Stepwise edits to a minibinder against a DUF4252 domain-containing protein

Target, the DUF4252 domain-containing protein from Apibacter adventoris: MNRKCLLLTLFLLGFIISGYSQDKLFDKFAHKNEVTSISVSKFLLKMIPDFDKQGIYISKVSDKIESAQMLYTSDKSLAKRMKKQTNKYATNKDYEAVFNRTHDTFSPSTFIKKDPDNKQYIDQTILFFDKGNHFFLIRIDGDNLTLEDVKNLLNK

Starting binder, 86 residues: NKLLVEIVNALAFFFIVDLLEVVDKIGDEEKKKLKNELIKEFREEMKEFVKEYLKEHPGESPEELGEAFIEKKNEIYKRAVKKLLQ

Computed backbone of the complex, before any changes:
Amino acid sequence: MNRKCLLLTLFLLGFIISGYSQDKLFDKFAHKNEVTSISVSKFLLKMIPDFDKQGIYISKVSDKIESAQMLYTSDKSLAKRMKKQTNKYATNKDYEAVFNRTHDTFSPSTFIKKDPDNKQYIDQTILFFDKGNHFFLIRIDGDNLTLEDVKNLLNK
Amino acid sequence: NKLLVEIVNALAFFFIVDLLEVVDKIGDEEKKKLKNELIKEFREEMKEFVKEYLKEHPGESPEELGEAFIEKKNEIYKRAVKKLLQ
């Protein structure tokens, strides 16, 4: 089996095992023309410090991050829909809302999913926030993240 | 190559975010059309730079590689902003 065939097989298995859309929320918006999307590995997080520049301080916890996905749009109508769908998705999927002190006047949507085997740790964080006319929906997949780590993502 | 594409896409993401902030402030509909051309030029120039740099620096760490790529991105960004403001 050549590398391309093996990679396609692993991709398909991952997709099936994850139930076709482990990230249904992100898949819904990632391919829209008004959305710029990036998937980020641990390697890319180290290479491109610009992630911190956007006010999400991934570098503080990068050793604990396995991957991330970021969606960006400047379309206010679409962003409003993304925020609404994020809140709906998190409610339906047993995410916990994290009430933190935000440094802007809006209430950013921050949701966590705890490790089912060790509830002091967080497997995934979903963030929706804006920076003027720039709107971001971010998923962070981590290993051994604590609630303090999630607070540090938002606090320089 | 898949790694090359991932690197260029990540750099393009932040280039686009920064560029759109400038375009929004200008408000000029004619100059908004230039936006797509500038993004295309960025991807092409950055792809060639990253490709050649990786070939010539096979032992550099992600951080060292990133420093060079960010410097190049900022160089292209400055030229793009200059074209927008002309």

The site combined a helical stretch of the target, from Phe43 to Gln54, with strand residues Thr36, Ile38, Val40, Met70, Tyr72, His134 and Phe136. It was largely hydrophobic, with charges at Asp50 and Lys53. Helix 1 of the binder ran across both parts, while helix 3 lay against the helical stretch. All structures and changes in binding were computed, not measured. Each round edited the working design, meaning the best binder so far.

Round 1. The edit A10Y enlarged Ala10, a helix 1 residue that touched target Ile38. For this variant, predicted affinity held steady, and the starting binder remained the working design. Tyr10 reached target Val40, Leu44, Ile48 and Phe51 and hydrogen-bonded to the Ile48 backbone. Binder Phe14 lost its contact with target Ile48, so the added packing may have been offset nearby.

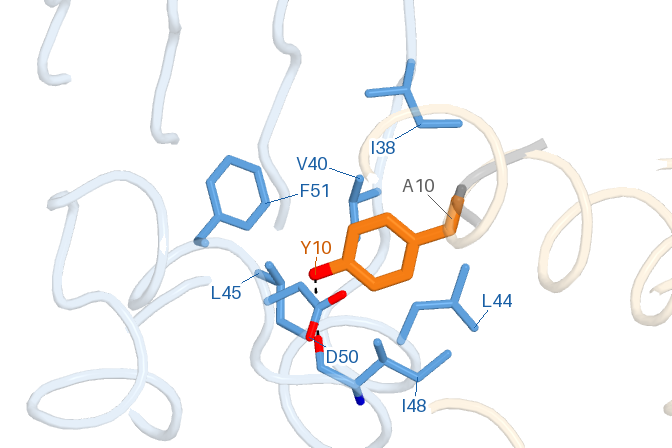
A10Y near target Val40, Leu44, Ile48 and Phe51, with the old side chain gray, the new one orange and target residues blue. Here and below, any dashes link polar atoms that lie close in one sampled model; the discussion ignores those that don't recur across predictions.

Round 2. V17H and E21L were made together in helix 1, where Val17 had rested on target Tyr72 and Phe136, and Glu21 on target His134. With these edits, the binder was predicted to bind worse, and both were dropped. His17 hydrogen-bonded to target Gln54 and kept Tyr72 but lost Phe136, while Leu21 still met His134. A polar ring may have suited this aromatic patch less than valine did, although the edits were not separated.

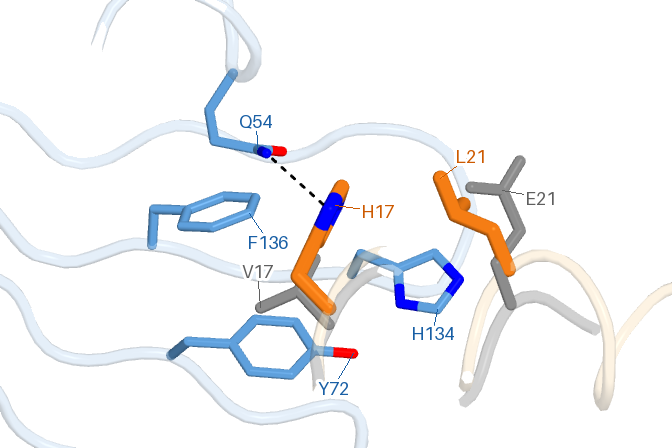
V17H and E21L with target Gln54, Tyr72, His134 and Phe136.

Round 3. A10K and E21S replaced the alanine next to target Ile38 and the glutamate next to target His134. The pair appeared to impair modelled binding severely and was discarded. Lys10 hydrogen-bonded to the backbone of target Ser39 and lay among Ile38, Val40, Leu44 and Ile48, while Ser21 only grazed His134. Placing a charge among hydrophobic side chains was a plausible cost, though the serine may have contributed.

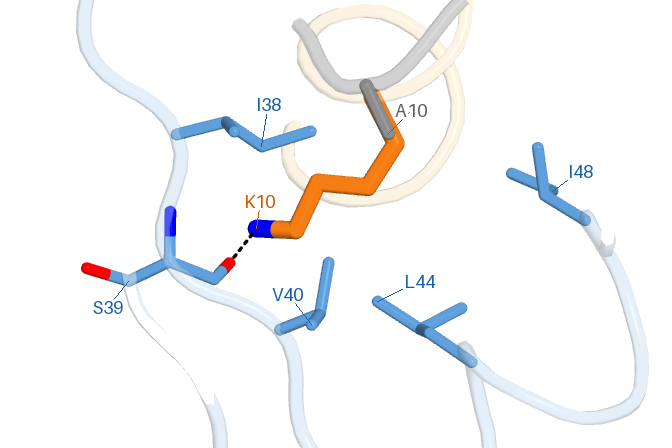
A10K with target Ile38, Ser39, Val40, Leu44 and Ile48.

Round 4. L20N changed the helix 1 leucine that leaned on target Tyr72. For this variant, predicted affinity improved, and it became the working design. Asn20 formed a hydrogen bond with Tyr72, while binder Ala10 slipped away from target Ile38. Tyrosine offers a hydroxyl as well as a ring, and a small amide probably made better use of it than leucine could.

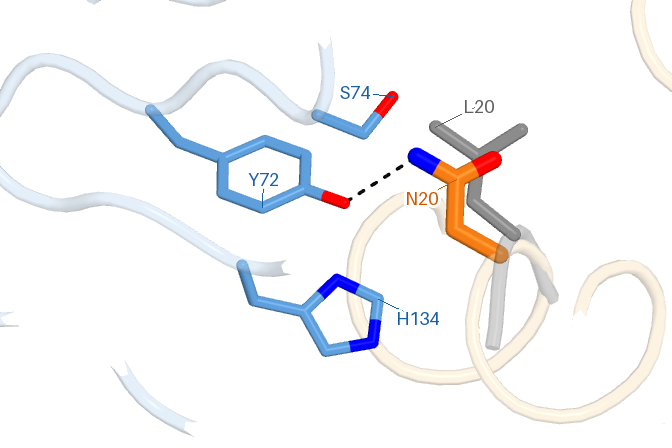
L20N with target Tyr72, Ser74 and His134.

Round 5. E52N changed a helix 2 glutamate with no stable target contact, and I70V shortened a helix 3 isoleucine that touched target Pro49. With both edits, the binder was expected to bind better, and both were carried forward. Asn52 stayed clear of the target, Val70 still met Pro49, and binder Phe13 gained a contact with target Leu71. These small shifts did not explain the gain or assign it to either edit.

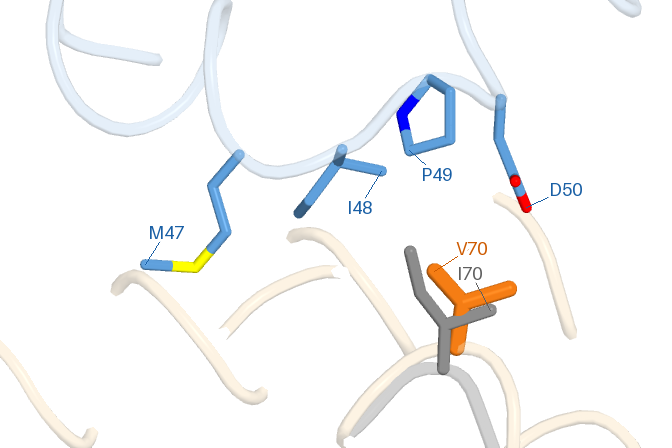
I70V with target Met47, Ile48, Pro49 and Asp50.

Round 6. F13N and K73L were combined. In helix 1, Phe13 had contacted target Thr36, Ile38, Met70, Leu71, Tyr72 and Phe136; in helix 3, Lys73 had formed a salt bridge with target Asp50. The edits appeared to weaken predicted binding greatly and were not kept. The complex could not be modelled reliably, so no new contacts could be assigned. Losing a large hydrophobic anchor was a likely cause, but the salt bridge was removed at the same time.

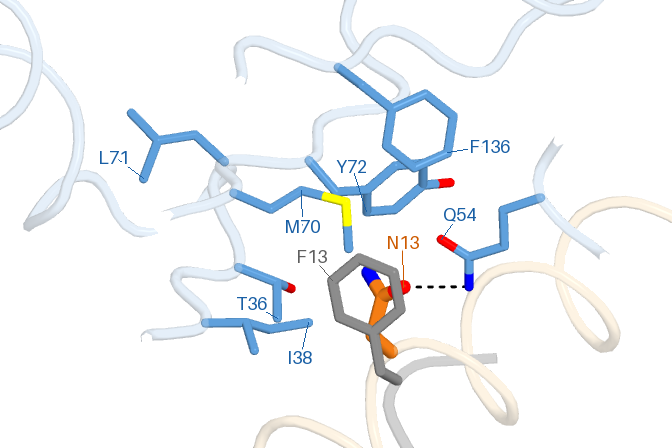
F13N with target Thr36, Ile38, Met70, Tyr72 and Phe136.

Round 7. A10Y was paired with F14L, one helical turn away. Ala10 had only brushed target Ile38 and Ile48, whereas Phe14 had contacted target Ile48, Asp50, Phe51 and Gln54. For this variant, computed affinity improved, and both edits entered the working design. Tyr10 settled against target Val40, Leu44 and Ile48, while Leu14 and binder Phe13 both met target Phe51. The smaller leucine may have made room for the tyrosine, which had brought no gain in round 1. However, F14L was never tried alone, and the working design had changed in between.

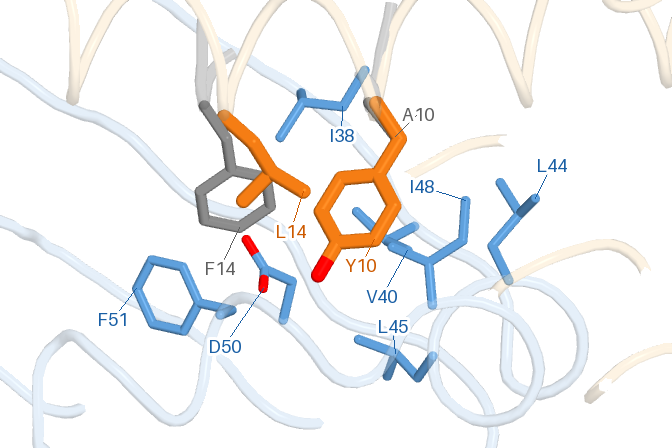
A10Y and F14L with target Val40, Leu44, Ile48 and Phe51.

Round 8. L11E and E21D were made in helix 1, where Leu11 had lain against target Ile48 and Glu21 had only skimmed target His134. With these edits, the binder was predicted to bind far worse, and neither was retained. Asp21 met His134, but Glu11 found no lasting partner. Binder Ile7 also lost target Leu44, and Tyr10 traded target Val40 for Ile38. A carboxylate probably could not replace leucine's hydrophobic contact with Ile48.

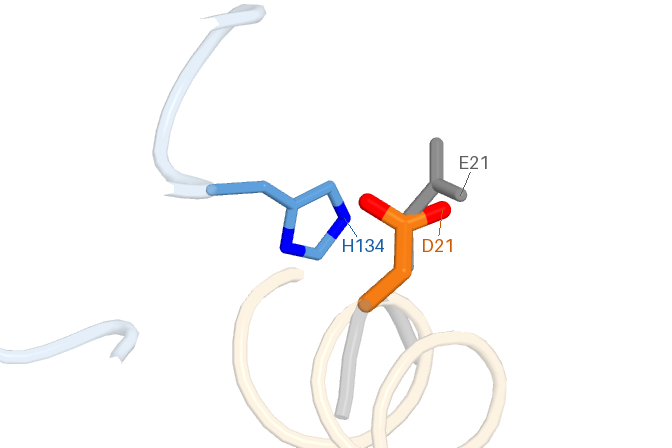
E21D with target His134.

Round 9. E21D was made alone, again shortening the glutamate at the fringe of target His134. It appeared to have essentially no effect on predicted binding, and the working design was unchanged. Asp21 touched His134 and hydrogen-bonded to it, but such a bond at the rim may have gained little over hydration. This result pointed to L11E as the main source of the loss in round 8.

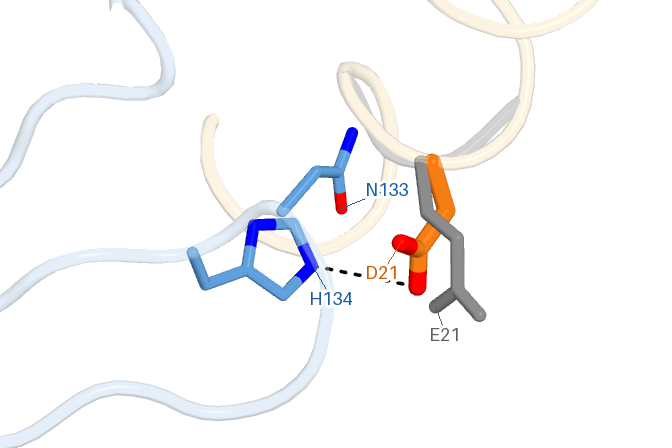
E21D with target Asn133 and His134.

Round 10. L11D and E21Y altered the same two positions, the leucine on target Ile48 and the glutamate near target His134. For this variant, predicted affinity declined, and the edits were dropped. Tyr21 rested on His134 and hydrogen-bonded to target Gln54, whereas Asp11 held no stable contact. Binder Ile7 lost target Leu44, and binder Phe13 and Leu14 both lost target Phe51. An acid at position 11 again seemed to loosen the hydrophobic packing, although the tyrosine's share was unknown.

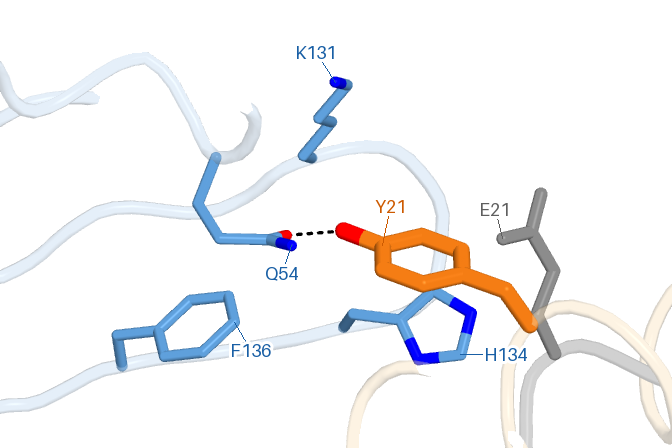
E21Y with target Gln54, Lys131, His134 and Phe136.

Round 11. F13L and V17W changed neighbors on one face of helix 1. Phe13 had touched target Thr36, Ile38, Phe51, Met70 and Tyr72, and Val17 target Tyr72, His134 and Phe136. With both edits, the binder was expected to bind much more weakly, and they were discarded. Leu13 kept only Ile38, Phe51 and Met70, and Trp17 lay against target Phe51, Lys53, Gln54 and Phe136. Neither reached Tyr72, and binder Asn20 lost its packing there too. Uncovering that ring may have been costly, but neither edit was isolated.

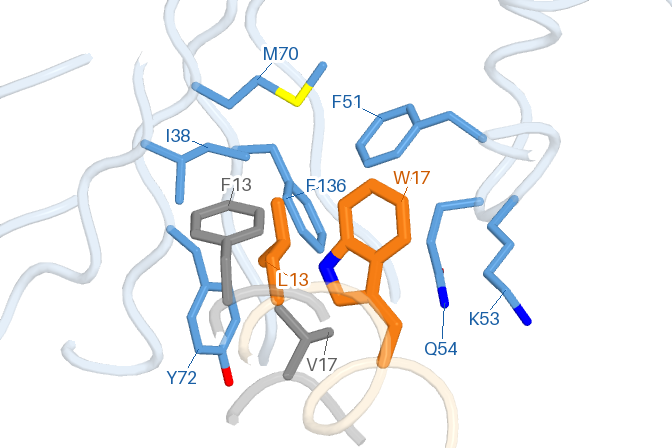
F13L and V17W with target Ile38, Phe51, Gln54, Met70, Tyr72 and Phe136.

Round 12. L3I replaced the leucine near the start of helix 1 that touched target Phe43. The edit appeared to leave modelled binding about the same and was not adopted. Ile3 made the same contact, suggesting that either aliphatic shape could serve at this end of the interface.

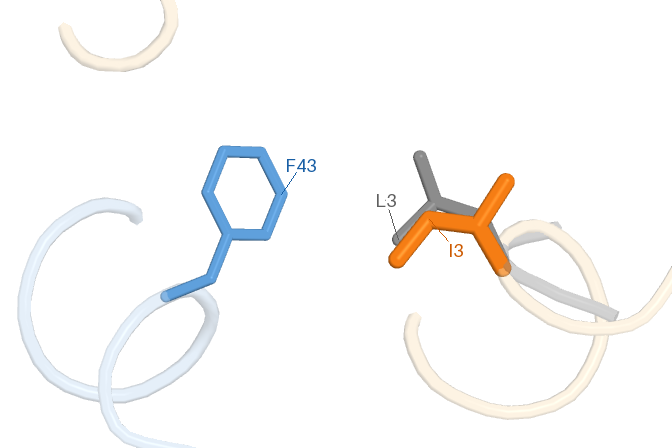
L3I with target Phe43.

Round 13. F13V was made alone, at the phenylalanine surrounded by target Thr36, Ile38, Phe51, Met70 and Tyr72. For this variant, predicted affinity fell sharply, and Phe13 was kept. Val13 touched the same residues except Met70, while binder Val17 lost target Phe136 and Asn20 lost its packing against Tyr72. Valine was probably too short to fill the space, showing that hydrophobic character alone was unlikely to suffice here.

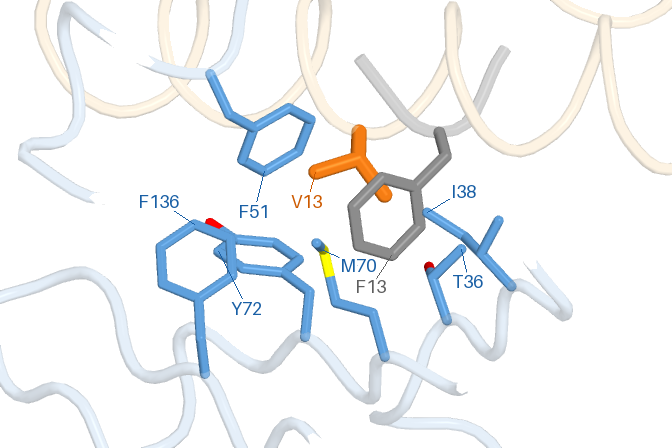
F13V with target Thr36, Ile38, Phe51, Met70, Tyr72 and Phe136.

Round 14. V17I lengthened the valine against target Tyr72, His134 and Phe136, and E63D shortened a helix 3 glutamate with no regular target partner. With these edits, the binder was predicted to bind about equally well, so the working design stood. Ile17 kept all three aromatic neighbors, and Asp63 only grazed target Lys46. The patch apparently accepted either small branched side chain.

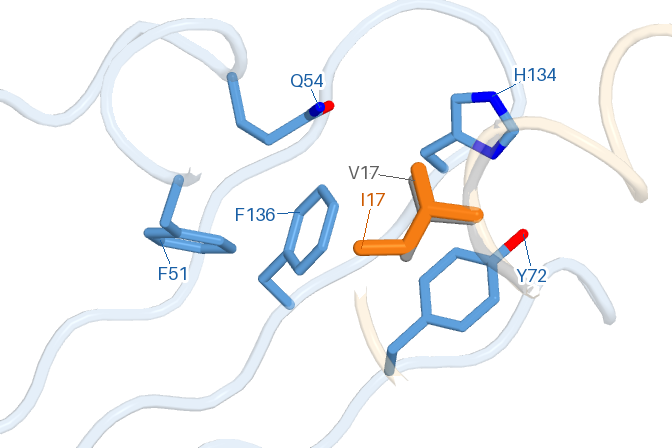
V17I with target Tyr72, His134 and Phe136.

Round 15. F13M and E63R replaced the phenylalanine spanning target Thr36, Ile38, Phe51, Met70 and Tyr72, and the glutamate that lacked a partner. The pair appeared to impair predicted binding and was set aside. Met13 reached all the same residues, and Arg63 brushed target Lys46 and Met47. Binder Ile7, Tyr10 and Asn20 lost packing against target Leu44, Val40 and Tyr72, respectively, though Tyr10 gained Ile38 and Phe51. Flexible methionine may have filled the space less snugly than a flat ring, but arginine near Lys46 could also have cost something.

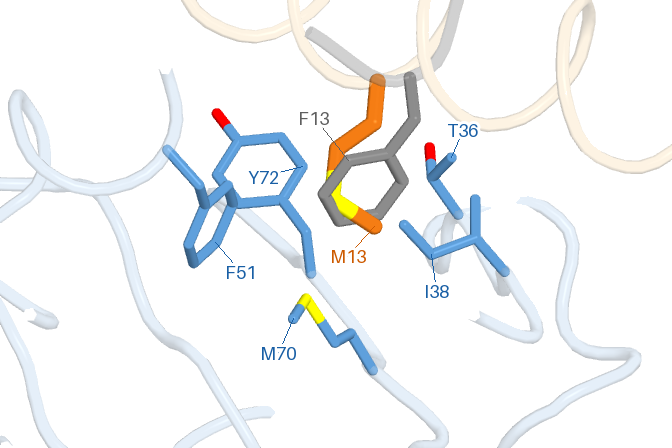
F13M with target Thr36, Ile38, Phe51, Met70 and Tyr72.

Round 16. G66V and F69L were made in helix 3, where Gly66 had only skirted target Met47 and Ile48, and Phe69 had rested on Met47. For this variant, computed affinity held steady, and neither edit was carried forward. Val66 met target Phe43, Met47 and Ile48, but Leu69 had no lasting contact, and binder Ile7 and Leu65 also lost Met47. The new packing seemed to replace the old without adding to it.

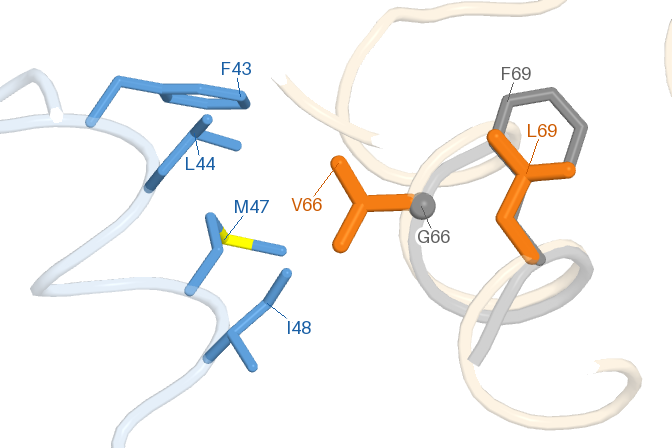
G66V and F69L with target Phe43, Leu44, Met47 and Ile48, the old binder laid onto the new pose.

Round 17. E63D was made alone, at the helix 3 glutamate that had no stable target contact. With this edit, the binder was predicted to bind about as well as before, and Glu63 stayed. Asp63 came only marginally into contact with target Lys46, probably too loosely to matter. This also suggested that V17I had been roughly neutral in round 14.

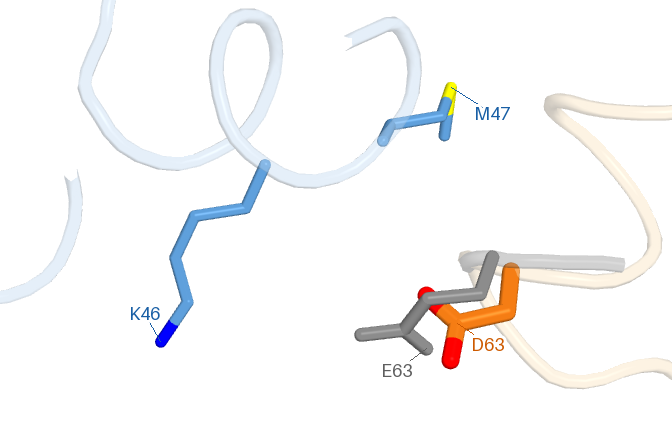
E63D with target Lys46 and Met47.

The best design was that of round 7, carrying A10Y, F14L, L20N, E52N and I70V. Its interface was modelled with confidence, and it was predicted to bind far better than the starting binder.

Final binder: NKLLVEIVNYLAFLFIVDLNEVVDKIGDEEKKKLKNELIKEFREEMKEFVKNYLKEHPGESPEELGEAFVEKKNEIYKRAVKKLLQ

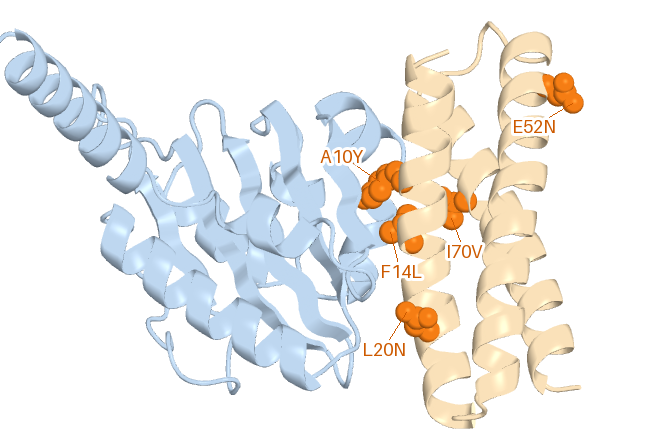
The whole final complex, with the target pale blue, the binder pale orange and side chains that differ from the start as orange spheres.

Overall, the predictions favored a hydrophobic face on helix 1, built around Phe13 against target Thr36, Ile38, Phe51, Met70 and Tyr72. Every variant lacking this ring fared worse, though only valine was tried alone. They also favored leucine at binder position 11 against target Ile48, and Tyr10 together with Leu14 against target Val40, Leu44, Ile48 and Phe51. Valine or isoleucine suited position 17 on the target's aromatic patch, and asparagine at position 20 supplied a hydrogen bond to target Tyr72. Binder Leu3, Ile7, Pro62, Leu65 and Phe69 covered target Phe43, Leu44 and Met47, while Asp18 formed a salt bridge with target Lys53. Conservative edits at binder positions 3, 21 and 63 changed little. The predictions argued against a smaller side chain at position 13 and an acid at position 11 and, less firmly because other edits accompanied them, against lysine at position 10 and histidine or tryptophan at position 17.